The starting design is a nanobody modelled against a DUF2188 domain-containing protein, with CDR2 resting on a helix and CDR3 lying along a neighbouring strand.

Target: MLIRLQCEQRQWRVLHPDRPEPIEFRDGARAYDFAEALARLHFVDTGQRAAVRVEASGAYVEAVSYG

Starting nanobody: EVQLVESGGGLVQPGGSLRLSCAASGRSISEYDMAWFRQAPGQEREFVAGIYGKFGVTLYADSVRGRFTNSRDNSKNTLYLQMNSLRAEDTAVYYCAAVNREEIGDISEAEEYDYWGQGTLVTVSS

A model of the two together, with the target as the first chain:
């Protein structure tokens, strides 16, 4: 599972692959905490690898992974 | 159509512990997003901790992380906030809030919630 975290125009968006709409936050730390928790819970619940990718300005970094 | 009643507030010394309860009635809370907010005199309502009901994910404000534990018991239809290592700055009226909408929002924003309890006072003082 890949959780994508984006920041555009001072708004943070968490993109969950199973949901059509992003979940939006004003605070990047809050958005990151949510994304990290989604990935961690997916690994704990299913045993399948999960990760958070932070995407900005056409680049990305894998911030954390489980499994 | 869901009603929330907080309890467990009181006077406690710094370093002490309290457990708050938010008892829900009218609807099962299993699919609700729920949160605790607090308000000290002269301050705006502040997010403390919340749970995304559909994801089972809990978030915390930085000021309480590691000291407070948010948990939900669906069989009792109750949300709990275990508060440890209490400090004077934790003094506030604590409110429970809930919402169940298809579009999932930012649980740290008070505007996201349709249902609110009456509040329970927590005072941390020597």

Residues are numbered sequentially along each chain, not by an antibody scheme. In CDR2, Tyr52, Phe55, Val57 and Leu59 gather around the target's Phe34. In CDR3, Ile104 and Asp106 meet the target's Ile23 and Phe25 respectively, Ser108 hydrogen-bonds to its Arg30, and Glu109 pairs with its Arg26. All structures and effects here come from comparing computed predictions, and none has been measured.

The first variant, Tyr52Val + Gly56Ile, ranks far worse than the start. The binder's Tyr52 had packed against the target's Phe34, while Gly56 only grazed Leu41. The variant has no reliable pose, so either the lost ring or the added bulk could be responsible.

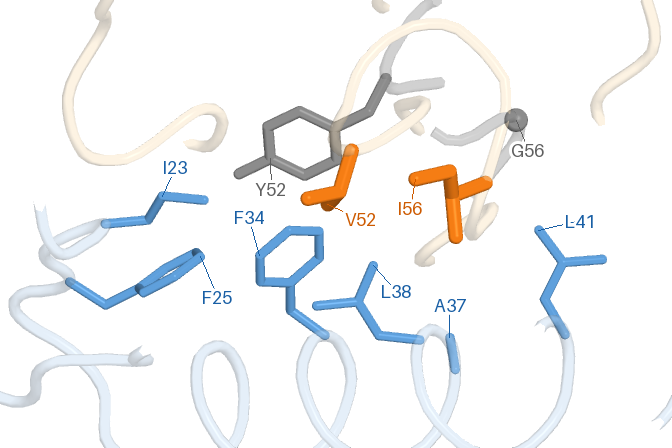
Tyr52Val + Gly56Ile laid onto the earlier pose near target Phe34 and Leu41, with old side chains gray, new ones orange and target residues blue. The close-ups each come from a single predicted structure, whose polar contacts are dashed; only those that persist from model to model count as bonds in the text.

Phe55Asp + Gly56Met is predicted to be strongly deleterious. The binder's Phe55 had nestled among the target's His16, Arg19, Ile23, Phe34 and Leu38, and the binder can no longer be placed with confidence. A carboxylate probably suits this largely greasy patch poorly, though the methionine may contribute.

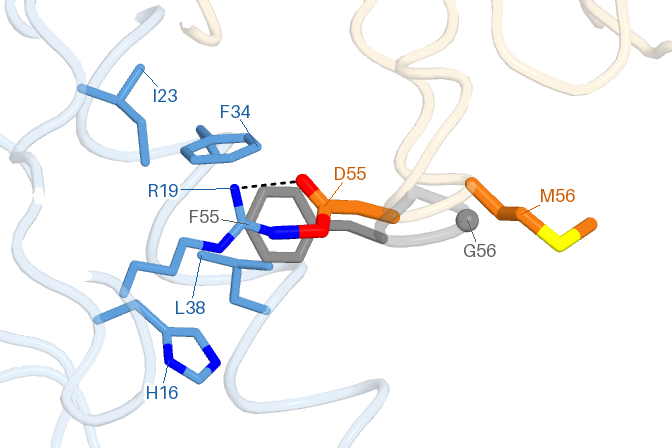
Phe55Asp + Gly56Met beside target His16, Arg19, Ile23, Phe34 and Leu38.

Tyr52Phe ranks far worse. Phenylalanine keeps the ring that lay against the target's Phe34, yet no dependable pose emerges. This suggests that the hydroxyl matters, although the contacts do not show why.

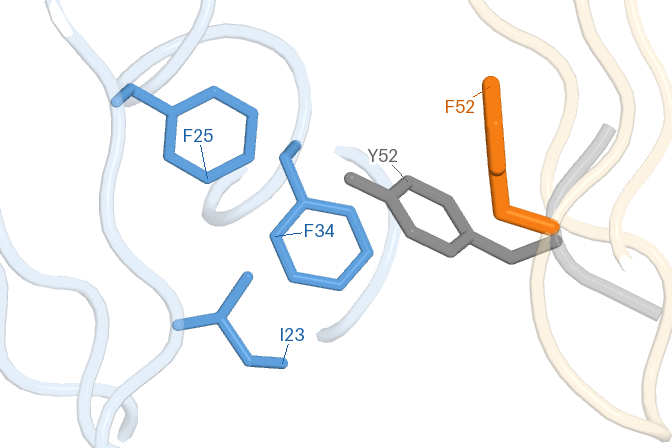
Tyr52Phe laid onto the earlier pose, with target Ile23, Phe25 and Phe34.

With Phe55Trp + Ile104Leu, the design ranks worse. Both original residues touched the target's Arg19 and Ile23, and the new arrangement is uncertain. The substitutions stay hydrophobic, so shape may be the problem: tryptophan is larger, and leucine branches at a different carbon.

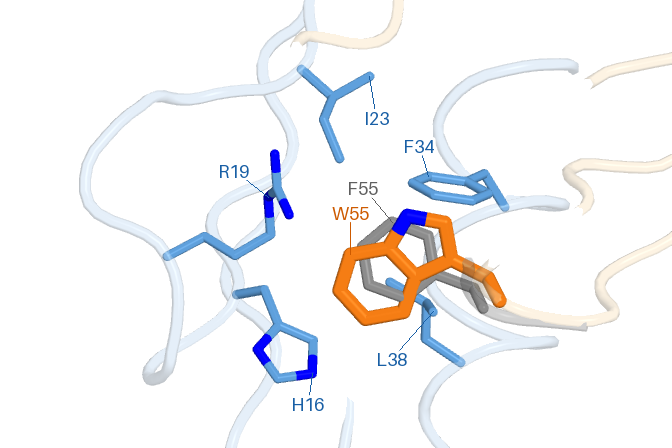
Phe55Trp among target His16, Arg19, Ile23, Phe34 and Leu38.

Gly105Leu + Glu109Trp is predicted to be deleterious. In CDR3, Gly105 had brushed the target's Ile23, and leucine finds no lasting partner. Trp109 packs against the target's Arg26 but gives up the glutamate's salt bridge, possibly a poor trade.

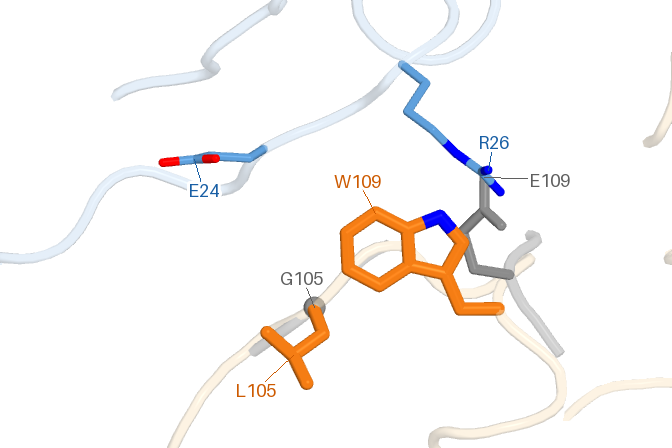
Gly105Leu + Glu109Trp near target Glu24 and Arg26.

Phe55Leu comes out neutral. Leucine keeps only the contact with the target's Phe34, and the binder's Val57 loses Phe34 and Leu38. Elsewhere, the binder's Asp62 gains a salt bridge to Arg30 and its Asp106 a hydrogen bond to the Arg26 backbone, though its Arg65 comes near the like-charged Arg30. Gains and losses may cancel, and the start remains the best design so far.

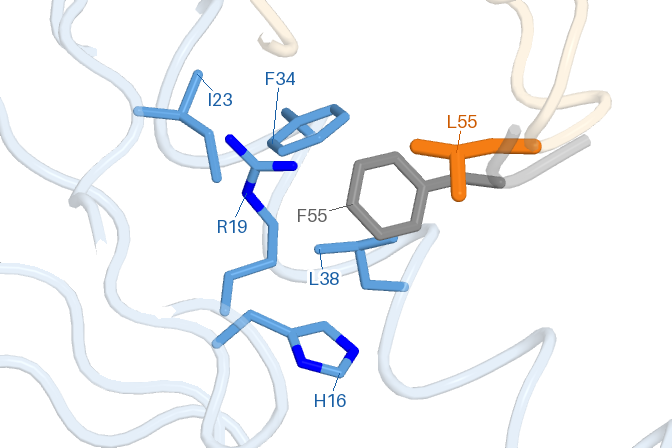
Phe55Leu with target His16, Arg19, Ile23, Phe34 and Leu38.

Ser108Gly ranks better and is carried forward. Serine had packed against and hydrogen-bonded to the target's Arg30, which glycine hardly reaches. Now the binder's Asp106 and Glu109 both form salt bridges with that arginine, and Asp106 also bonds to the Arg26 backbone. Removing the serine seems to let these acids engage, outweighing the packing lost by the binder's Phe47 on Arg30 and Val57 on Leu38.

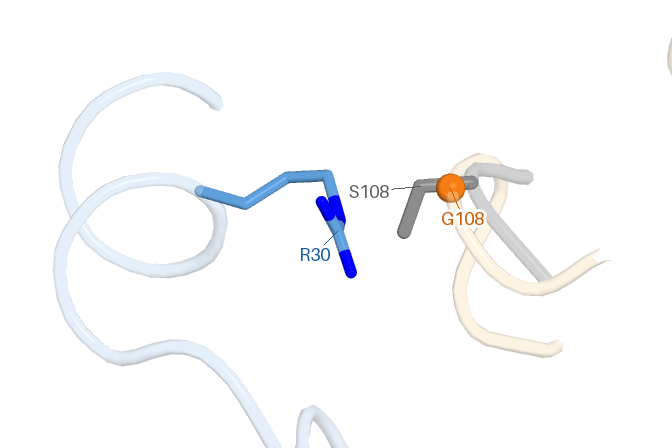
Ser108Gly next to target Arg30.

Gly108Asp, made on this new background, ranks far worse. The aspartate packs against the target's Arg30 and forms its own salt bridge, but those from Asp106 and Glu109 disappear. The binder's Ile104 also leaves Arg19, and its Arg65 approaches Arg30. The added acid appears to compete with its neighbours for the same partner.

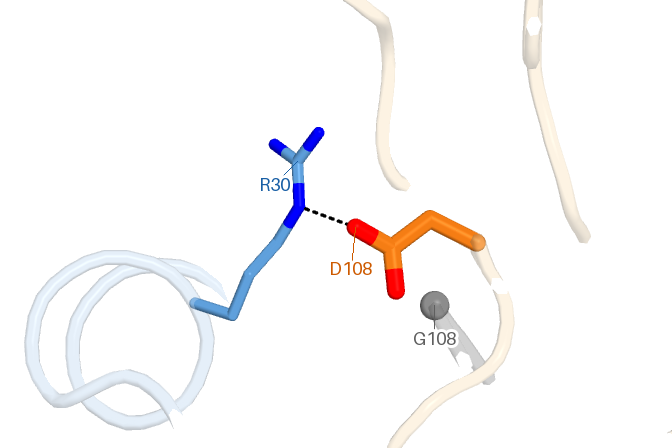
Gly108Asp next to target Arg30.

Leu59Pro + Gly108His is predicted to be beneficial and becomes the best design so far. His108 packs on the target's Arg30 while leaving the Asp106 and Glu109 salt bridges intact, and the binder's Glu102 regains a backbone hydrogen bond to Arg19. Pro59 gives up the leucine's contacts with the target's Asp33 and Phe34. Asp33 also loses both its salt bridge to the binder's Arg65 and its unfavorable closeness to Asp62, and Asp106 releases the Arg26 backbone. Neither substitution is tested alone, so the credit belongs to the pair.

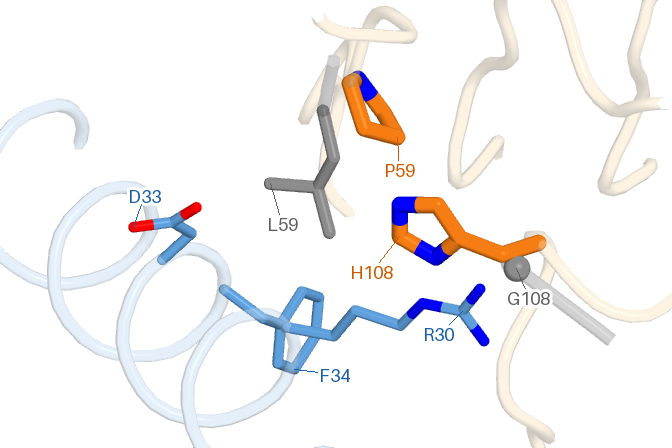
Leu59Pro + Gly108His with target Arg30, Asp33 and Phe34.

Against that design, Phe55Asn + Glu103Pro ranks far worse, with no trustworthy pose. The binder's Glu103 had sat near the target's Glu21, so removing its charge might have helped. However, asparagine puts a polar group where Phe55 met Phe34 and Leu38, and proline may distort CDR3.

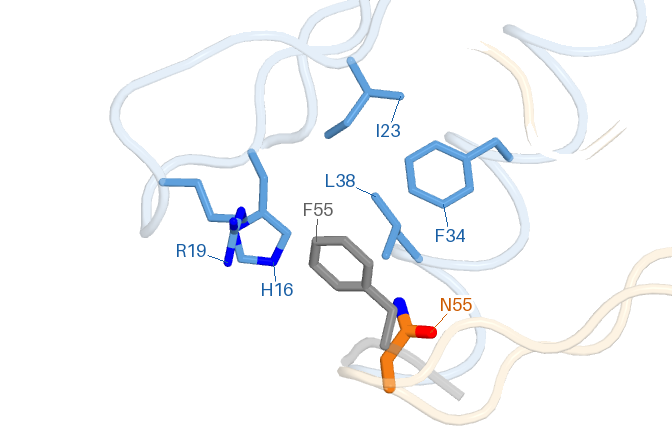
Phe55Asn laid onto the earlier pose, with target His16, Arg19, Ile23, Phe34 and Leu38.

Asp106Ile is predicted to be highly deleterious, and the binder's placement becomes uncertain. The aspartate had both packed on the target's Phe25 and paired with Arg30. Isoleucine could in principle do the packing, so the missing charge is a likely cause.

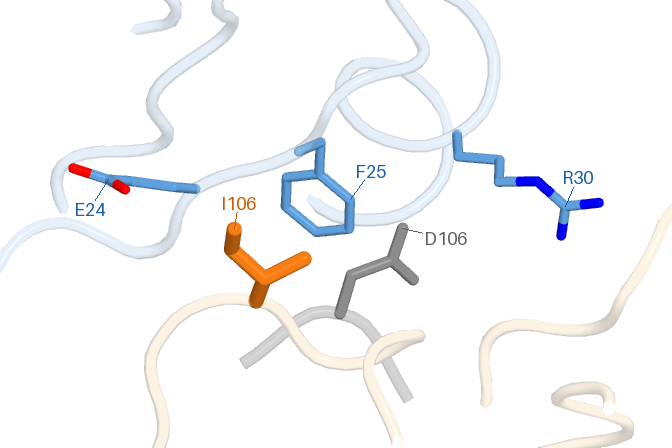
Asp106Ile near target Glu24, Phe25 and Arg30.

Tyr52Glu + Ile104Leu ranks far worse. It replaces the ring on the target's Phe34 with a charge and reshapes the side chain resting on Arg19 and Ile23. No clear pose remains to separate the effects.

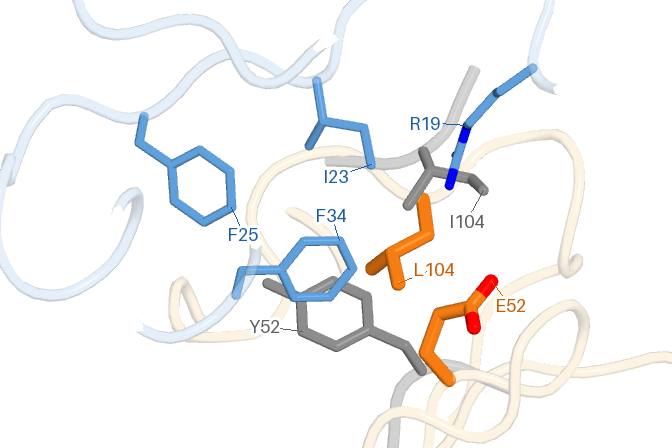
Tyr52Glu + Ile104Leu with target Arg19, Ile23, Phe25 and Phe34.

A large drop in rank follows Tyr52Leu + His108Trp, and the pose is again unresolved. Leucine offers the target's Phe34 neither ring nor hydroxyl, while tryptophan may be too bulky where histidine packed on Arg30.

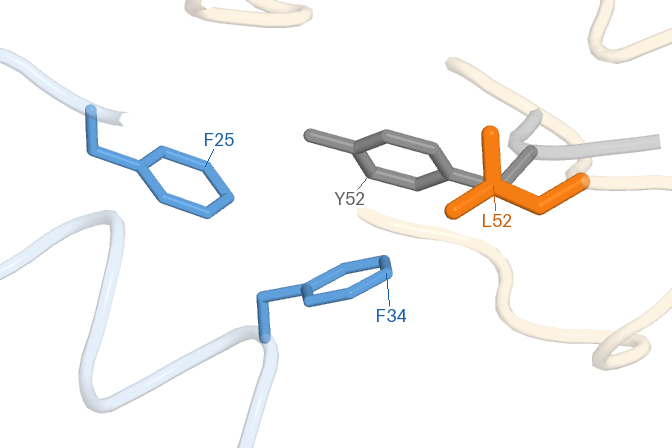
Tyr52Leu near target Phe25 and Phe34.

Tyr52Phe + Ile104Leu ranks far worse and yields no convincing complex. The original residues contacted the target's Phe34 and its Arg19 and Ile23, respectively. Since Tyr52Phe alone was very costly in the starting design, this says little about leucine at 104.

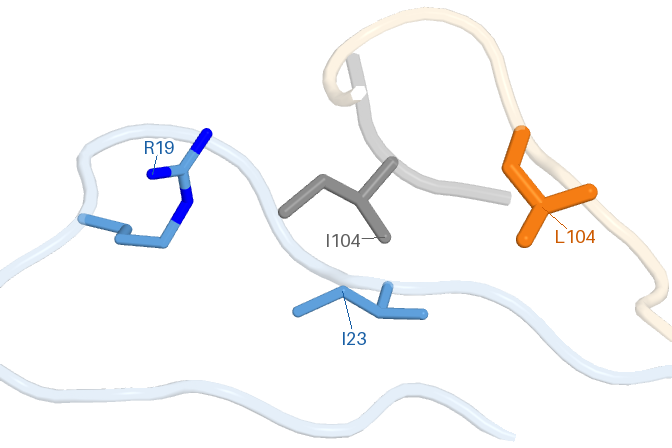
Ile104Leu laid onto the earlier pose, with target Arg19 and Ile23.

Lys54Arg + Asp106Ile is predicted to be strongly deleterious, with no settled pose. The binder's Lys54 had only skimmed the target's Arg19. Arginine there does not rescue Asp106Ile, which removes a partner of Arg30 and is enough alone to cause a large drop.

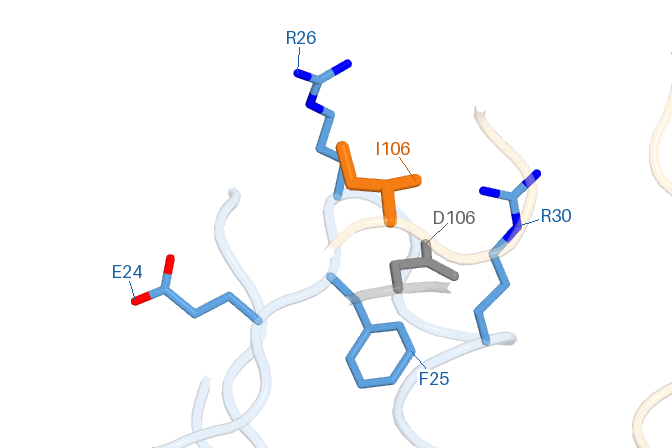
Asp106Ile laid onto the earlier pose, with target Glu24, Phe25, Arg26 and Arg30.

Glu102Ser + Asp106Val also ranks far worse and cannot be positioned reliably. The binder's Glu102 had a backbone hydrogen bond to the target's Arg19, which serine need not break. Valine cannot form a salt bridge with Arg30, making it the likelier cause.

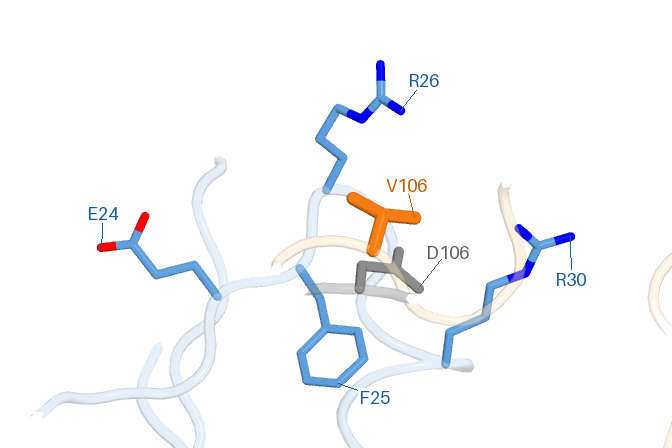
Asp106Val near target Glu24, Phe25, Arg26 and Arg30.

For Tyr52Ile, the prediction is strongly deleterious. A branched aliphatic side chain replaces the ring against the target's Phe34, and the pose becomes doubtful. As with phenylalanine, hydrophobicity alone appears insufficient here.

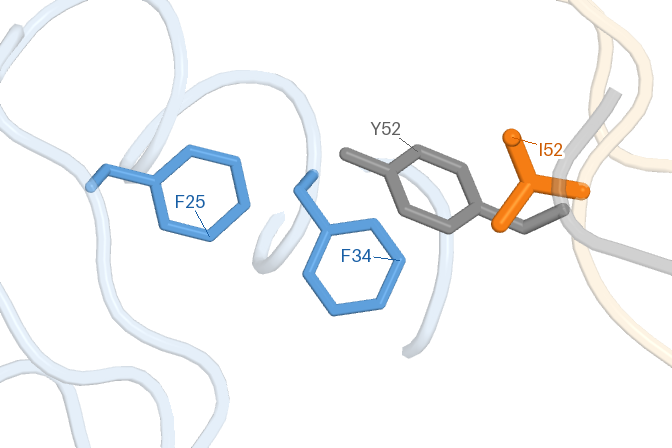
Tyr52Ile laid onto the earlier pose, with target Phe25 and Phe34.

The best design overall carries Leu59Pro + Ser108His, reaching histidine by way of glycine. It ranks far better than the start, and its predicted interface is moderately confident.

Final nanobody: EVQLVESGGGLVQPGGSLRLSCAASGRSISEYDMAWFRQAPGQEREFVAGIYGKFGVTPYADSVRGRFTNSRDNSKNTLYLQMNSLRAEDTAVYYCAAVNREEIGDIHEAEEYDYWGQGTLVTVSS

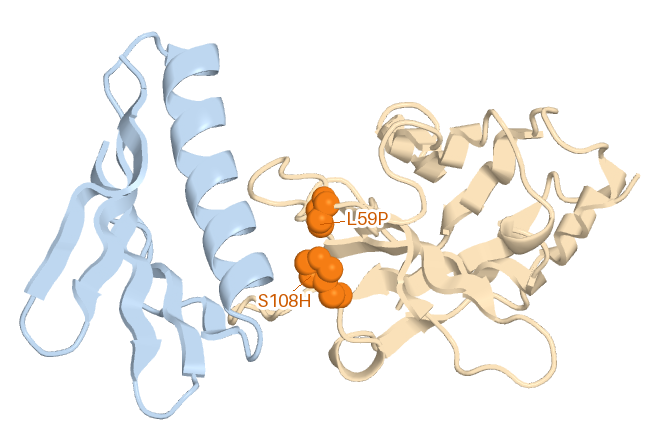
The final complex, with the target pale blue, the binder pale orange and side chains that differ from the start as orange spheres.

Against this target, the predictions favor a hydrophobic cluster around its Phe34. The binder's position 52 prefers tyrosine to every replacement tried, even phenylalanine. Position 55 accepts phenylalanine or, in the starting design, leucine, while variants with polar or larger residues there rank lower, always alongside another substitution. Val57 completes the cluster, and Ile104 covers the target's Arg19 and Ile23, though neither is tested alone.

At the target's Arg30, the predictions favor salt bridges from the binder's Asp106 and Glu109, with a residue at 108 that leaves them undisturbed: glycine, or histidine together with Pro59. They disfavor replacing Tyr52, making position 106 hydrophobic, and crowding another acid into position 108.